Scientist: The binder covers a helix and a neighbouring strand and loops on a bacterial DUF5615 domain-containing protein.

The target is: MNIKLDENMPTALAEMLLSEGYNVSTVSEENLSGASDALLLEKATEENRLLITFDVDFGNIRTFPFGSHAGIVVFRLRDQRWAVLKEPAKRLVTSGLLERLQRGLAVVDENRVRLRFKGPKK

The starting binder is: MEEELRELLDELLSIGFYFAVELGEPLDPDVARKSRALGRREPFSEEELRRELRRGVARVERLIARVEGAEEYRRRFEELRREIEEALAQ

In silico complex, binder last:
């Protein structure tokens, strides 16, 4: 499974994902720093990568409709440091939920996950 | 047939995860392992796919009974269950 990490995601998250066998690409490695939200998501989608970000604007399904991307995870935490992100990220990675988010959306906070899949039509 | 069964199991797991998360249920480690294996395109025998489809249907039936609403997912699960039954009968 292929993942793109948004700018400002902790390096330790990339290391955790790599250790779990995911293929990880970061924005800084691709020199995409400062790119618009739409361009970042377009790039991740072209690469068939699920995007992981702190930017809650990616949670807007009117702007980023289901089926238009390879999956999005938004961490909505009080603090973006690794110490706060670690446990929610570990739970997400070990649950097998990431593999269900192809073209879907998860919003993750300290206590719970909210899932939005493309509606089960057809 | 293997690819068809795999696609059915993939959708069944996604529906199951939806209901489990809605209930706040801890995710079963065995189910987590199967979800990760499917996402990585690891090989499954046809026999294993058939077994996991049967187990998955039973699991979702138990979860869905405890959730109110979510009519769109309920409708898709009922359709999916019939598709699975037809595939398993072959």
């Amino acid at each position: 499974m292929n993942i793109k990490l948004d700018e400002n995601m902790p390096t330790a998250l990339a290391e955790m994902l790599l250790s779990e066998g995911y293929n990880v690409s970061t924005v800084s490695e691709e020199n995409l720093s400062g790119a618009s939200d739409a361009l970042l998501l377009e790039k991740a989608t072209e690469e068939n990568r699920l995007l992981i970000t702190f930017d809650v604007d990616f949670g807007n399904i009117r702007t980023f409709p289901f089926g238009s991307h390879a999956g999005i995870v938004v961490f909505r935490l009080r603090d973006q440091r690794w110490a706060v992100l670690k446990e929610p990220a570990k739970r997400l990675v070990t649950s097998g939920l990431l593999e269900r988010l192809q073209r879907g959306l998860a919003v993750v906070d300290e206590n719970r996950v909210r899932l939005r899949f493309k509606g089960p039509k057809k | 047939m293997e690819e068809e069964l795999r696609e059915l199991l993939d959708e069944l797991l996604s529906i199951g995860f939806y209901f489990a998360v809605e209930l706040g249920e801890p995710l079963d480690p065995d189910v987590a392992r199967k979800s990760r294996a499917l996402g990585r395109r690891e090989p499954f025998s046809e026999e294993e796919l058939r077994r996991e489809l049967r187990r998955g249907v039973a699991r979702v039936e138990r979860l869905i009974a405890r959730v109110e609403g979510a009519e769109e997912y309920r409708r898709r699960f009922e359709e999916l269950r019939r598709e699975i039954e037809e595939a398993l009968a072959q």

Colleague: These structures and binding outcomes are all predictions, with no measured affinities behind them.

Scientist: Can I order R76W without risking binding?

Colleague: Yes, binding should improve, so it becomes the working design. In binder helix 4, R76 touches only target P120. Tryptophan also reaches F117 and G119, and its broad ring probably suits that largely nonpolar patch.

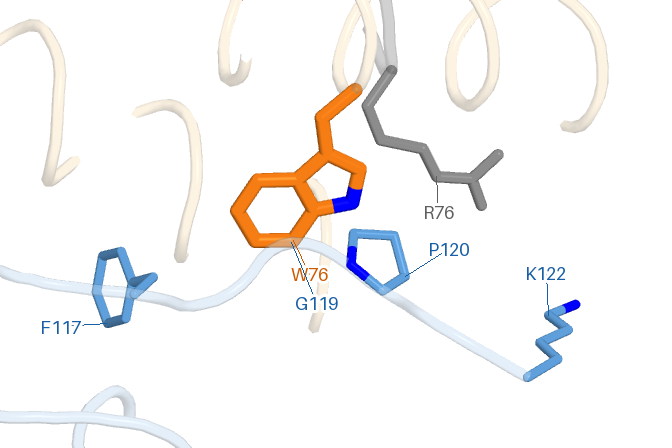
R76W beside target F117, G119 and P120, with the old side chain gray, the new one orange and target residues blue. Each close-up shows one of several predicted models, with close polar atoms joined by dashes; a bond that most other predictions lack is treated as absent in the text.

Scientist: Which way would L13F+F17L+E68P move binding?

Colleague: Sharply downward, by prediction, with no reliable pose. In helix 1, L13 normally rests on target R100, and F17 on S95, G96, L97 and R100. Reshaping both may spoil that fit, though proline at loop position 68, which lacks steady target contact, could also disturb the fold.

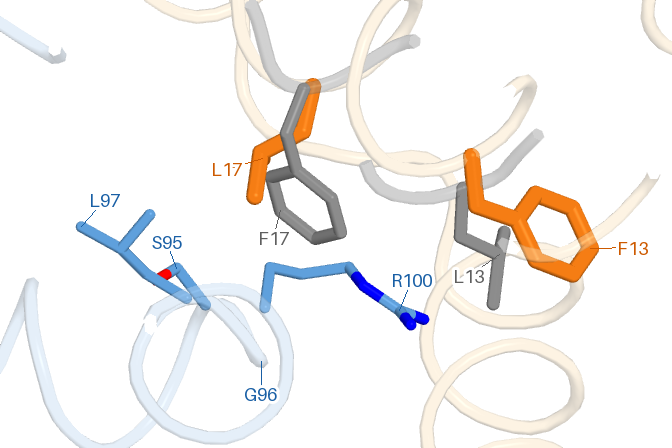
L13F and F17L near target S95, G96, L97 and R100.

Scientist: With V21A as the only difference, would binding stay the same?

Colleague: No, it is predicted to increase, and we keep it. Alanine in helix 1 gives up target V113 but retains L115. Binder Y18 now reaches L115 too, and binder R36 hydrogen-bonds to target Y22, suggesting that a smaller side chain lets the surfaces settle together.

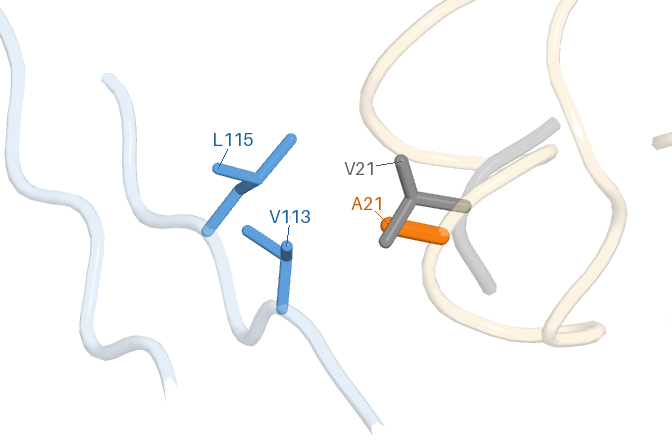
V21A beside target V113 and L115.

Scientist: Does F17Y+A32I+G39K bind more tightly or more loosely than the working design?

Colleague: More loosely, in the model. Tyrosine adds a hydrogen bond to the target's S95 backbone, and isoleucine in helix 2 touches S95 as alanine did. But K39 brings positive charge close to target R100, and binder S35 loses its hold on target G96. Repulsion or crowding may contribute, but no single replacement can be blamed.

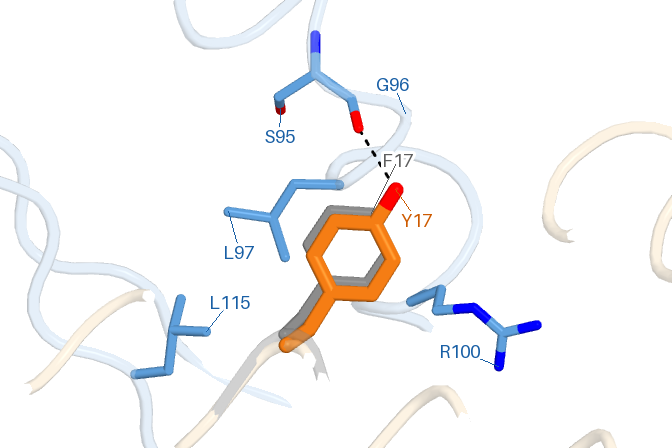
F17Y among target S95, G96, L97, R100 and L115.

Scientist: Is E22H safe to order?

Colleague: No, binding likely drops. This helix 1 position goes from grazing target R112 to hydrogen-bonding it through the backbone, but binder R36 loses bonds to target Y22 and V93. Removing negative charge near an arginine may also cost something.

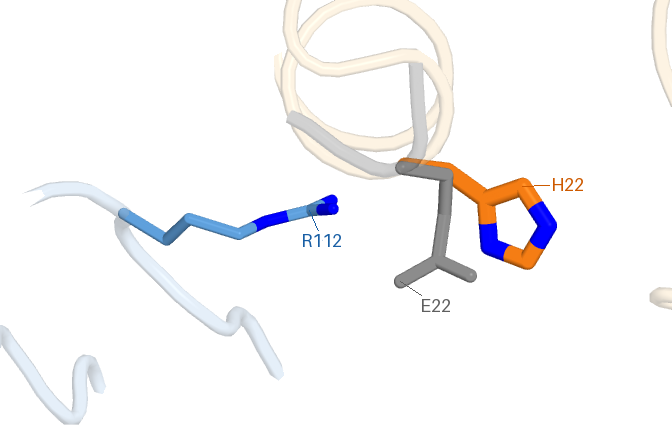
E22H beside target R112.

Scientist: In what direction, if any, would E11K shift binding?

Colleague: Downward, the prediction says. E11 in helix 1 only brushes target P120 and K121, and lysine makes no lasting contact. Reversing the charge near K121 is a plausible cause.

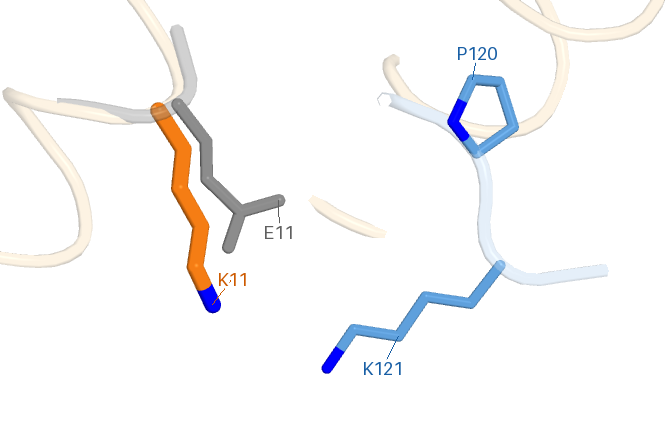
E11K near target P120 and K121.

Scientist: Would A21I leave binding unchanged?

Colleague: No, it is expected to decrease. Isoleucine adds target L97 to the L115 contact, yet binder Y18 loses L115, and binder S35 and R36 each lose a hydrogen bond. As with valine, extra bulk seems to prop the surfaces apart.

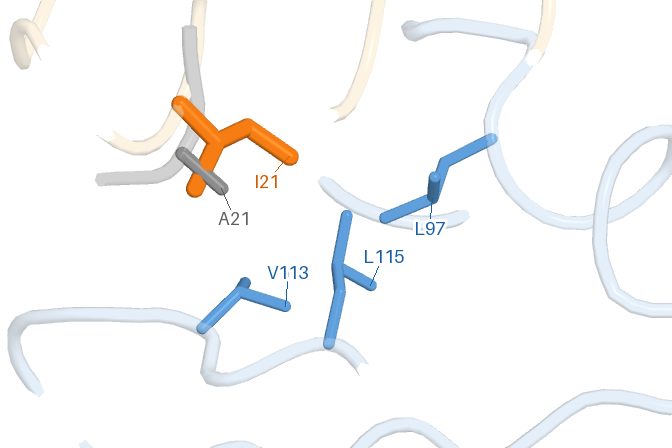
A21I beside target L97, V113 and L115.

Scientist: Is the G24V variant tighter or looser?

Colleague: Far looser, as computed, with no dependable placement. G24 sits in the loop after helix 1 without steady target contact, so contacts don't explain this. The turn may need a backbone shape that branched valine resists.

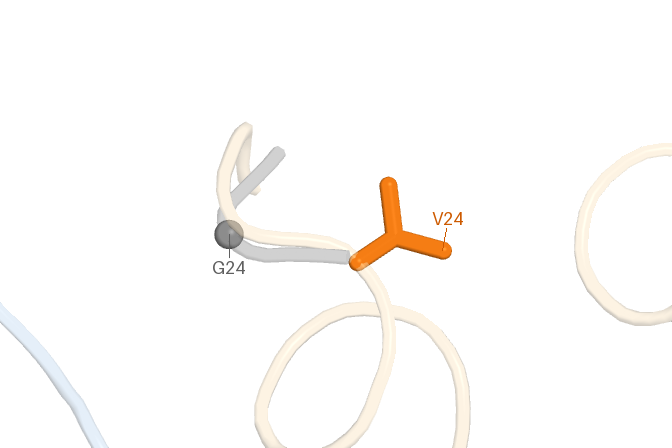
G24V laid onto the earlier design's pose, with no target residue close enough to draw.

Scientist: Could I order L27G without losing binding?

Colleague: No, predicted binding falls steeply and the pose becomes uncertain. L27, in the same loop, lies against target S95. Glycine removes that side chain and probably makes the loop floppier.

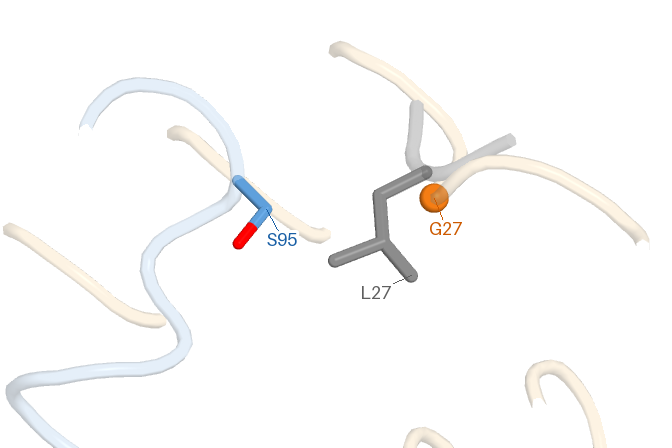
L27G near target S95.

Scientist: Where would D10S+A21G take binding?

Colleague: Far downward in the model, which finds no convincing complex. The pair removes helix 1's salt bridge from D10 to target R100 and the methyl group resting on target L115. Glycine can also weaken a helix. Either replacement could be responsible.

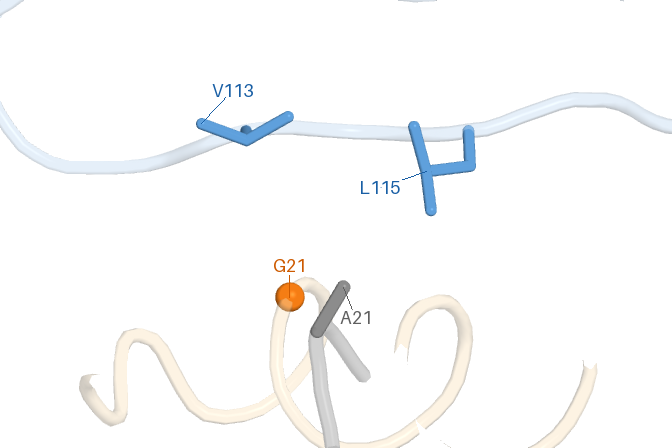
A21G near target V113 and L115.

Scientist: Would binding hold with E11H+Y18D?

Colleague: No, it is predicted to drop heavily, leaving no trustworthy pose. Y18 in helix 1 covers target L115 and F117, a greasy surface ill suited to aspartate. E11H also removes an acid near target K121, so the effects are entangled.

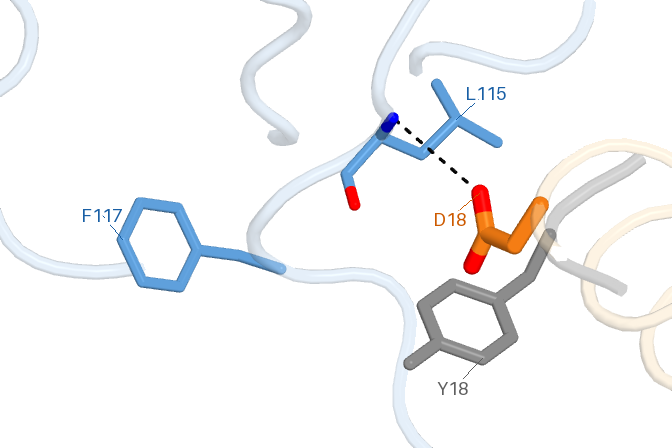
Y18D near target L115 and F117.

Scientist: Does L38A tighten or loosen binding?

Colleague: It loosens predicted binding greatly, and no pose is reliable. L38 in helix 2 hardly meets target R100, so its contacts explain little. It may instead support the binder's own packing.

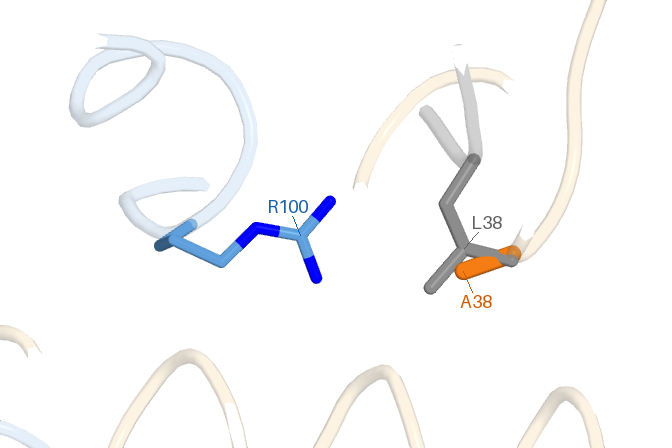
L38A laid onto the earlier design's pose, near target R100.

Scientist: Can I safely order E79S?

Colleague: Yes, binding should hold steady, though we don't adopt it. E79 in helix 4 skims target P120, and serine makes no regular contact, so little seems at stake.

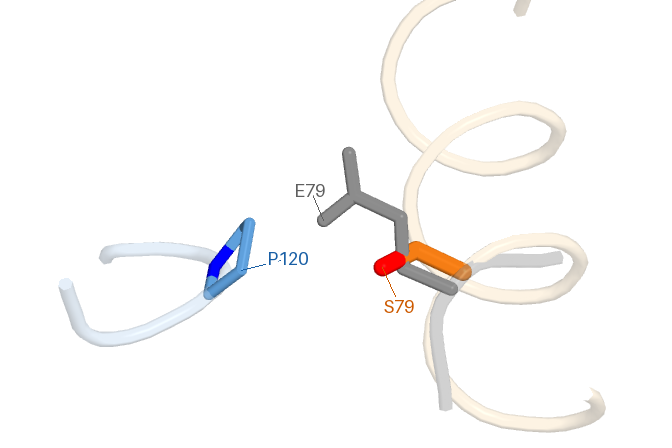
E79S near target P120.

Scientist: Which direction does G24N+R36K send binding?

Colleague: Upward, by prediction, and both replacements join the working design. N24 gains contact with target R112, and asparagine tolerates glycine-like turns better than valine does. In helix 2, K36 keeps arginine's salt bridge to target E20 and hydrogen bond to the V93 backbone, losing Y22 but touching T94. Binder R40 gains a salt bridge to target E99. The credit cannot be divided.

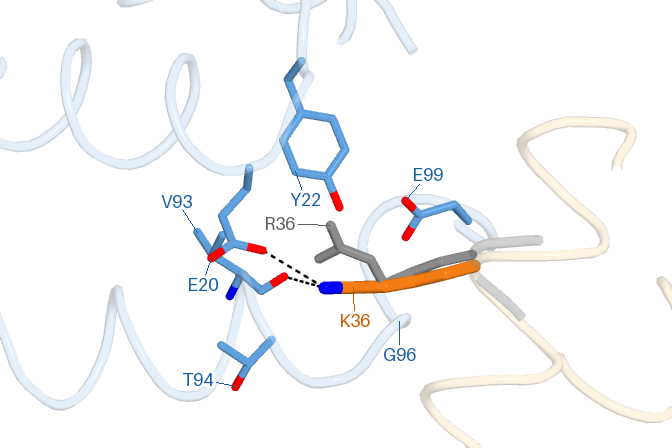
R36K among target E20, Y22, V93, T94, G96 and E99.

Scientist: Would F17W+K36T+W76T leave binding where it is?

Colleague: No, computed binding falls sharply, without a credible pose. Tryptophan may be too large for F17's place against target G96 and L97. The threonines remove the charge paired with target E20 and the ring covering target F117 and P120. Any of these could matter.

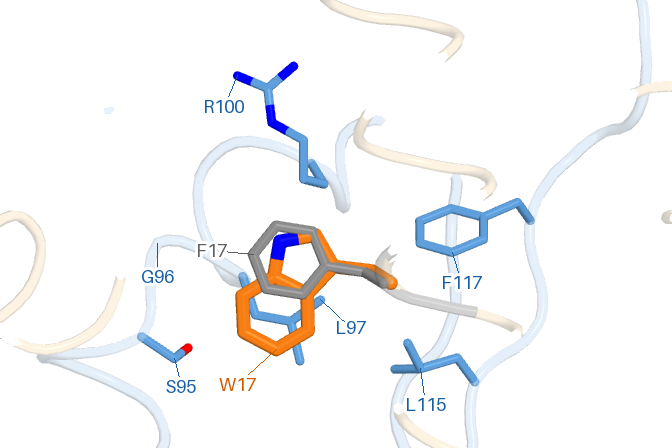
F17W laid onto the earlier design's pose, near target S95, G96, L97 and R100.

Scientist: Does S14D bind more tightly or more loosely?

Colleague: Neither; it is predicted to bind about as well, so the working design stands. Aspartate in helix 1 keeps serine's contact with target F117 and adds a salt bridge to R100. The cost of stripping water from the charge may offset that gain.

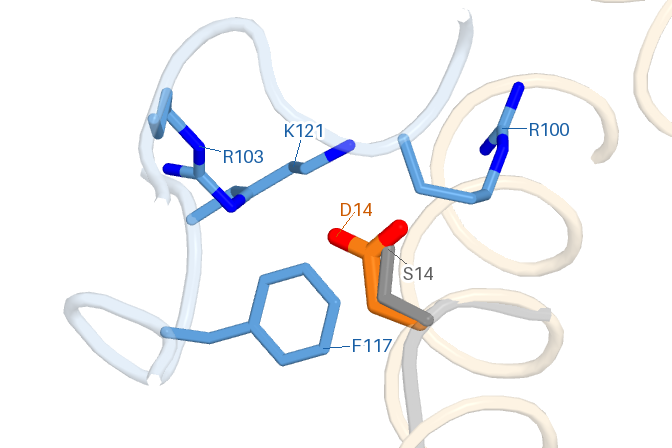
S14D near target R100, R103, F117 and K121.

Scientist: Can I order Y18H without worry?

Colleague: No, binding likely drops a great deal. Histidine still meets target F117 but loses L115. The smaller, more polar ring apparently cannot cover both.

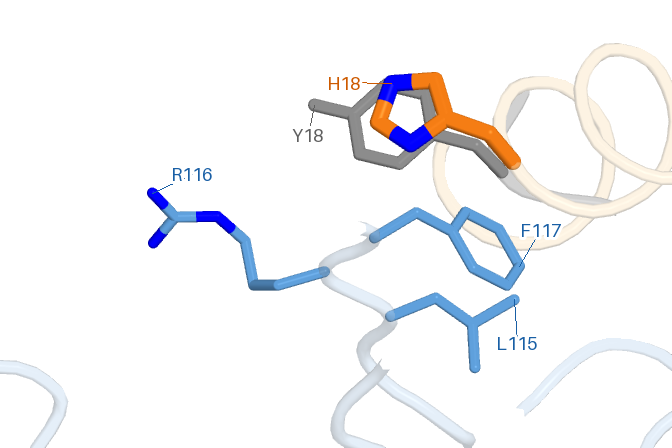
Y18H beside target L115, R116 and F117.

Scientist: How would S14D+L27I+L38I move binding?

Colleague: Upward, in the model, and all three are kept. D14 now forms salt bridges with both target R100 and R103. I27 retains target S95 and I38 still only grazes R100, each preserving hydrophobic bulk. Since S14D alone makes little difference, the isoleucines may help position it, though neither is tested separately.

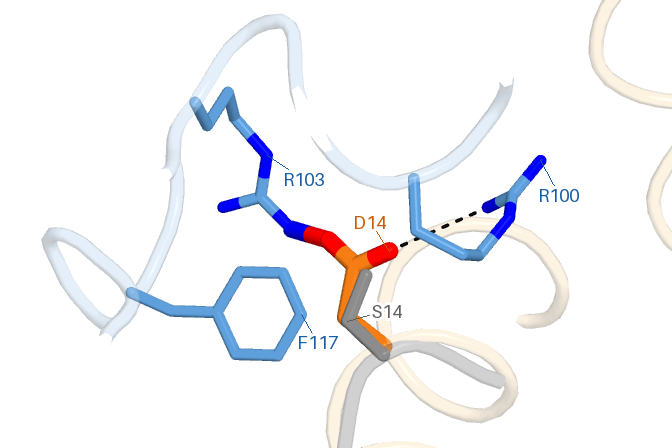
S14D beside target R100, R103 and F117.

Scientist: Which design comes out best overall?

Colleague: That last variant, carrying S14D+V21A+G24N+L27I+R36K+L38I+R76W. It has a confidently modelled interface and is predicted to bind far better than the start.

Its sequence is: MEEELRELLDELLDIGFYFAAELNEPIDPDVARKSKAIGRREPFSEEELRRELRRGVARVERLIARVEGAEEYRRWFEELRREIEEALAQ

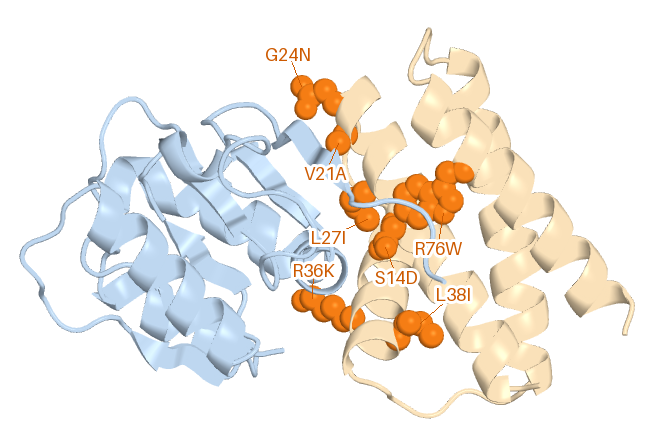
The final complex, with the target pale blue, the binder pale orange and side chains that differ from the start as orange spheres.

Scientist: So what does this target want from a binder?

Colleague: The predictions favor large aromatics on its nonpolar patches: binder Y18 across target L115 and F117, W76 over target F117 to P120, and F17 against target S95 to R100. Between these patches and the binder, position 21 does best with small alanine. Charges should complement the target, with acids at binder 10, 11 and 14 facing R100, R103 and K121, and bases at binder 36 and 40 facing E20 and E99. The models also favor hydrophobic bulk at binder 27 and 38, and glycine or asparagine at 24.

They disfavor a smaller polar residue at binder 18, bulk at 21, valine at 24, histidine at 22, stripping down 27 or 38, and positive charge near target K121 or possibly R100. An added contact alone does not ensure better predicted binding, especially when neighbouring contacts are lost.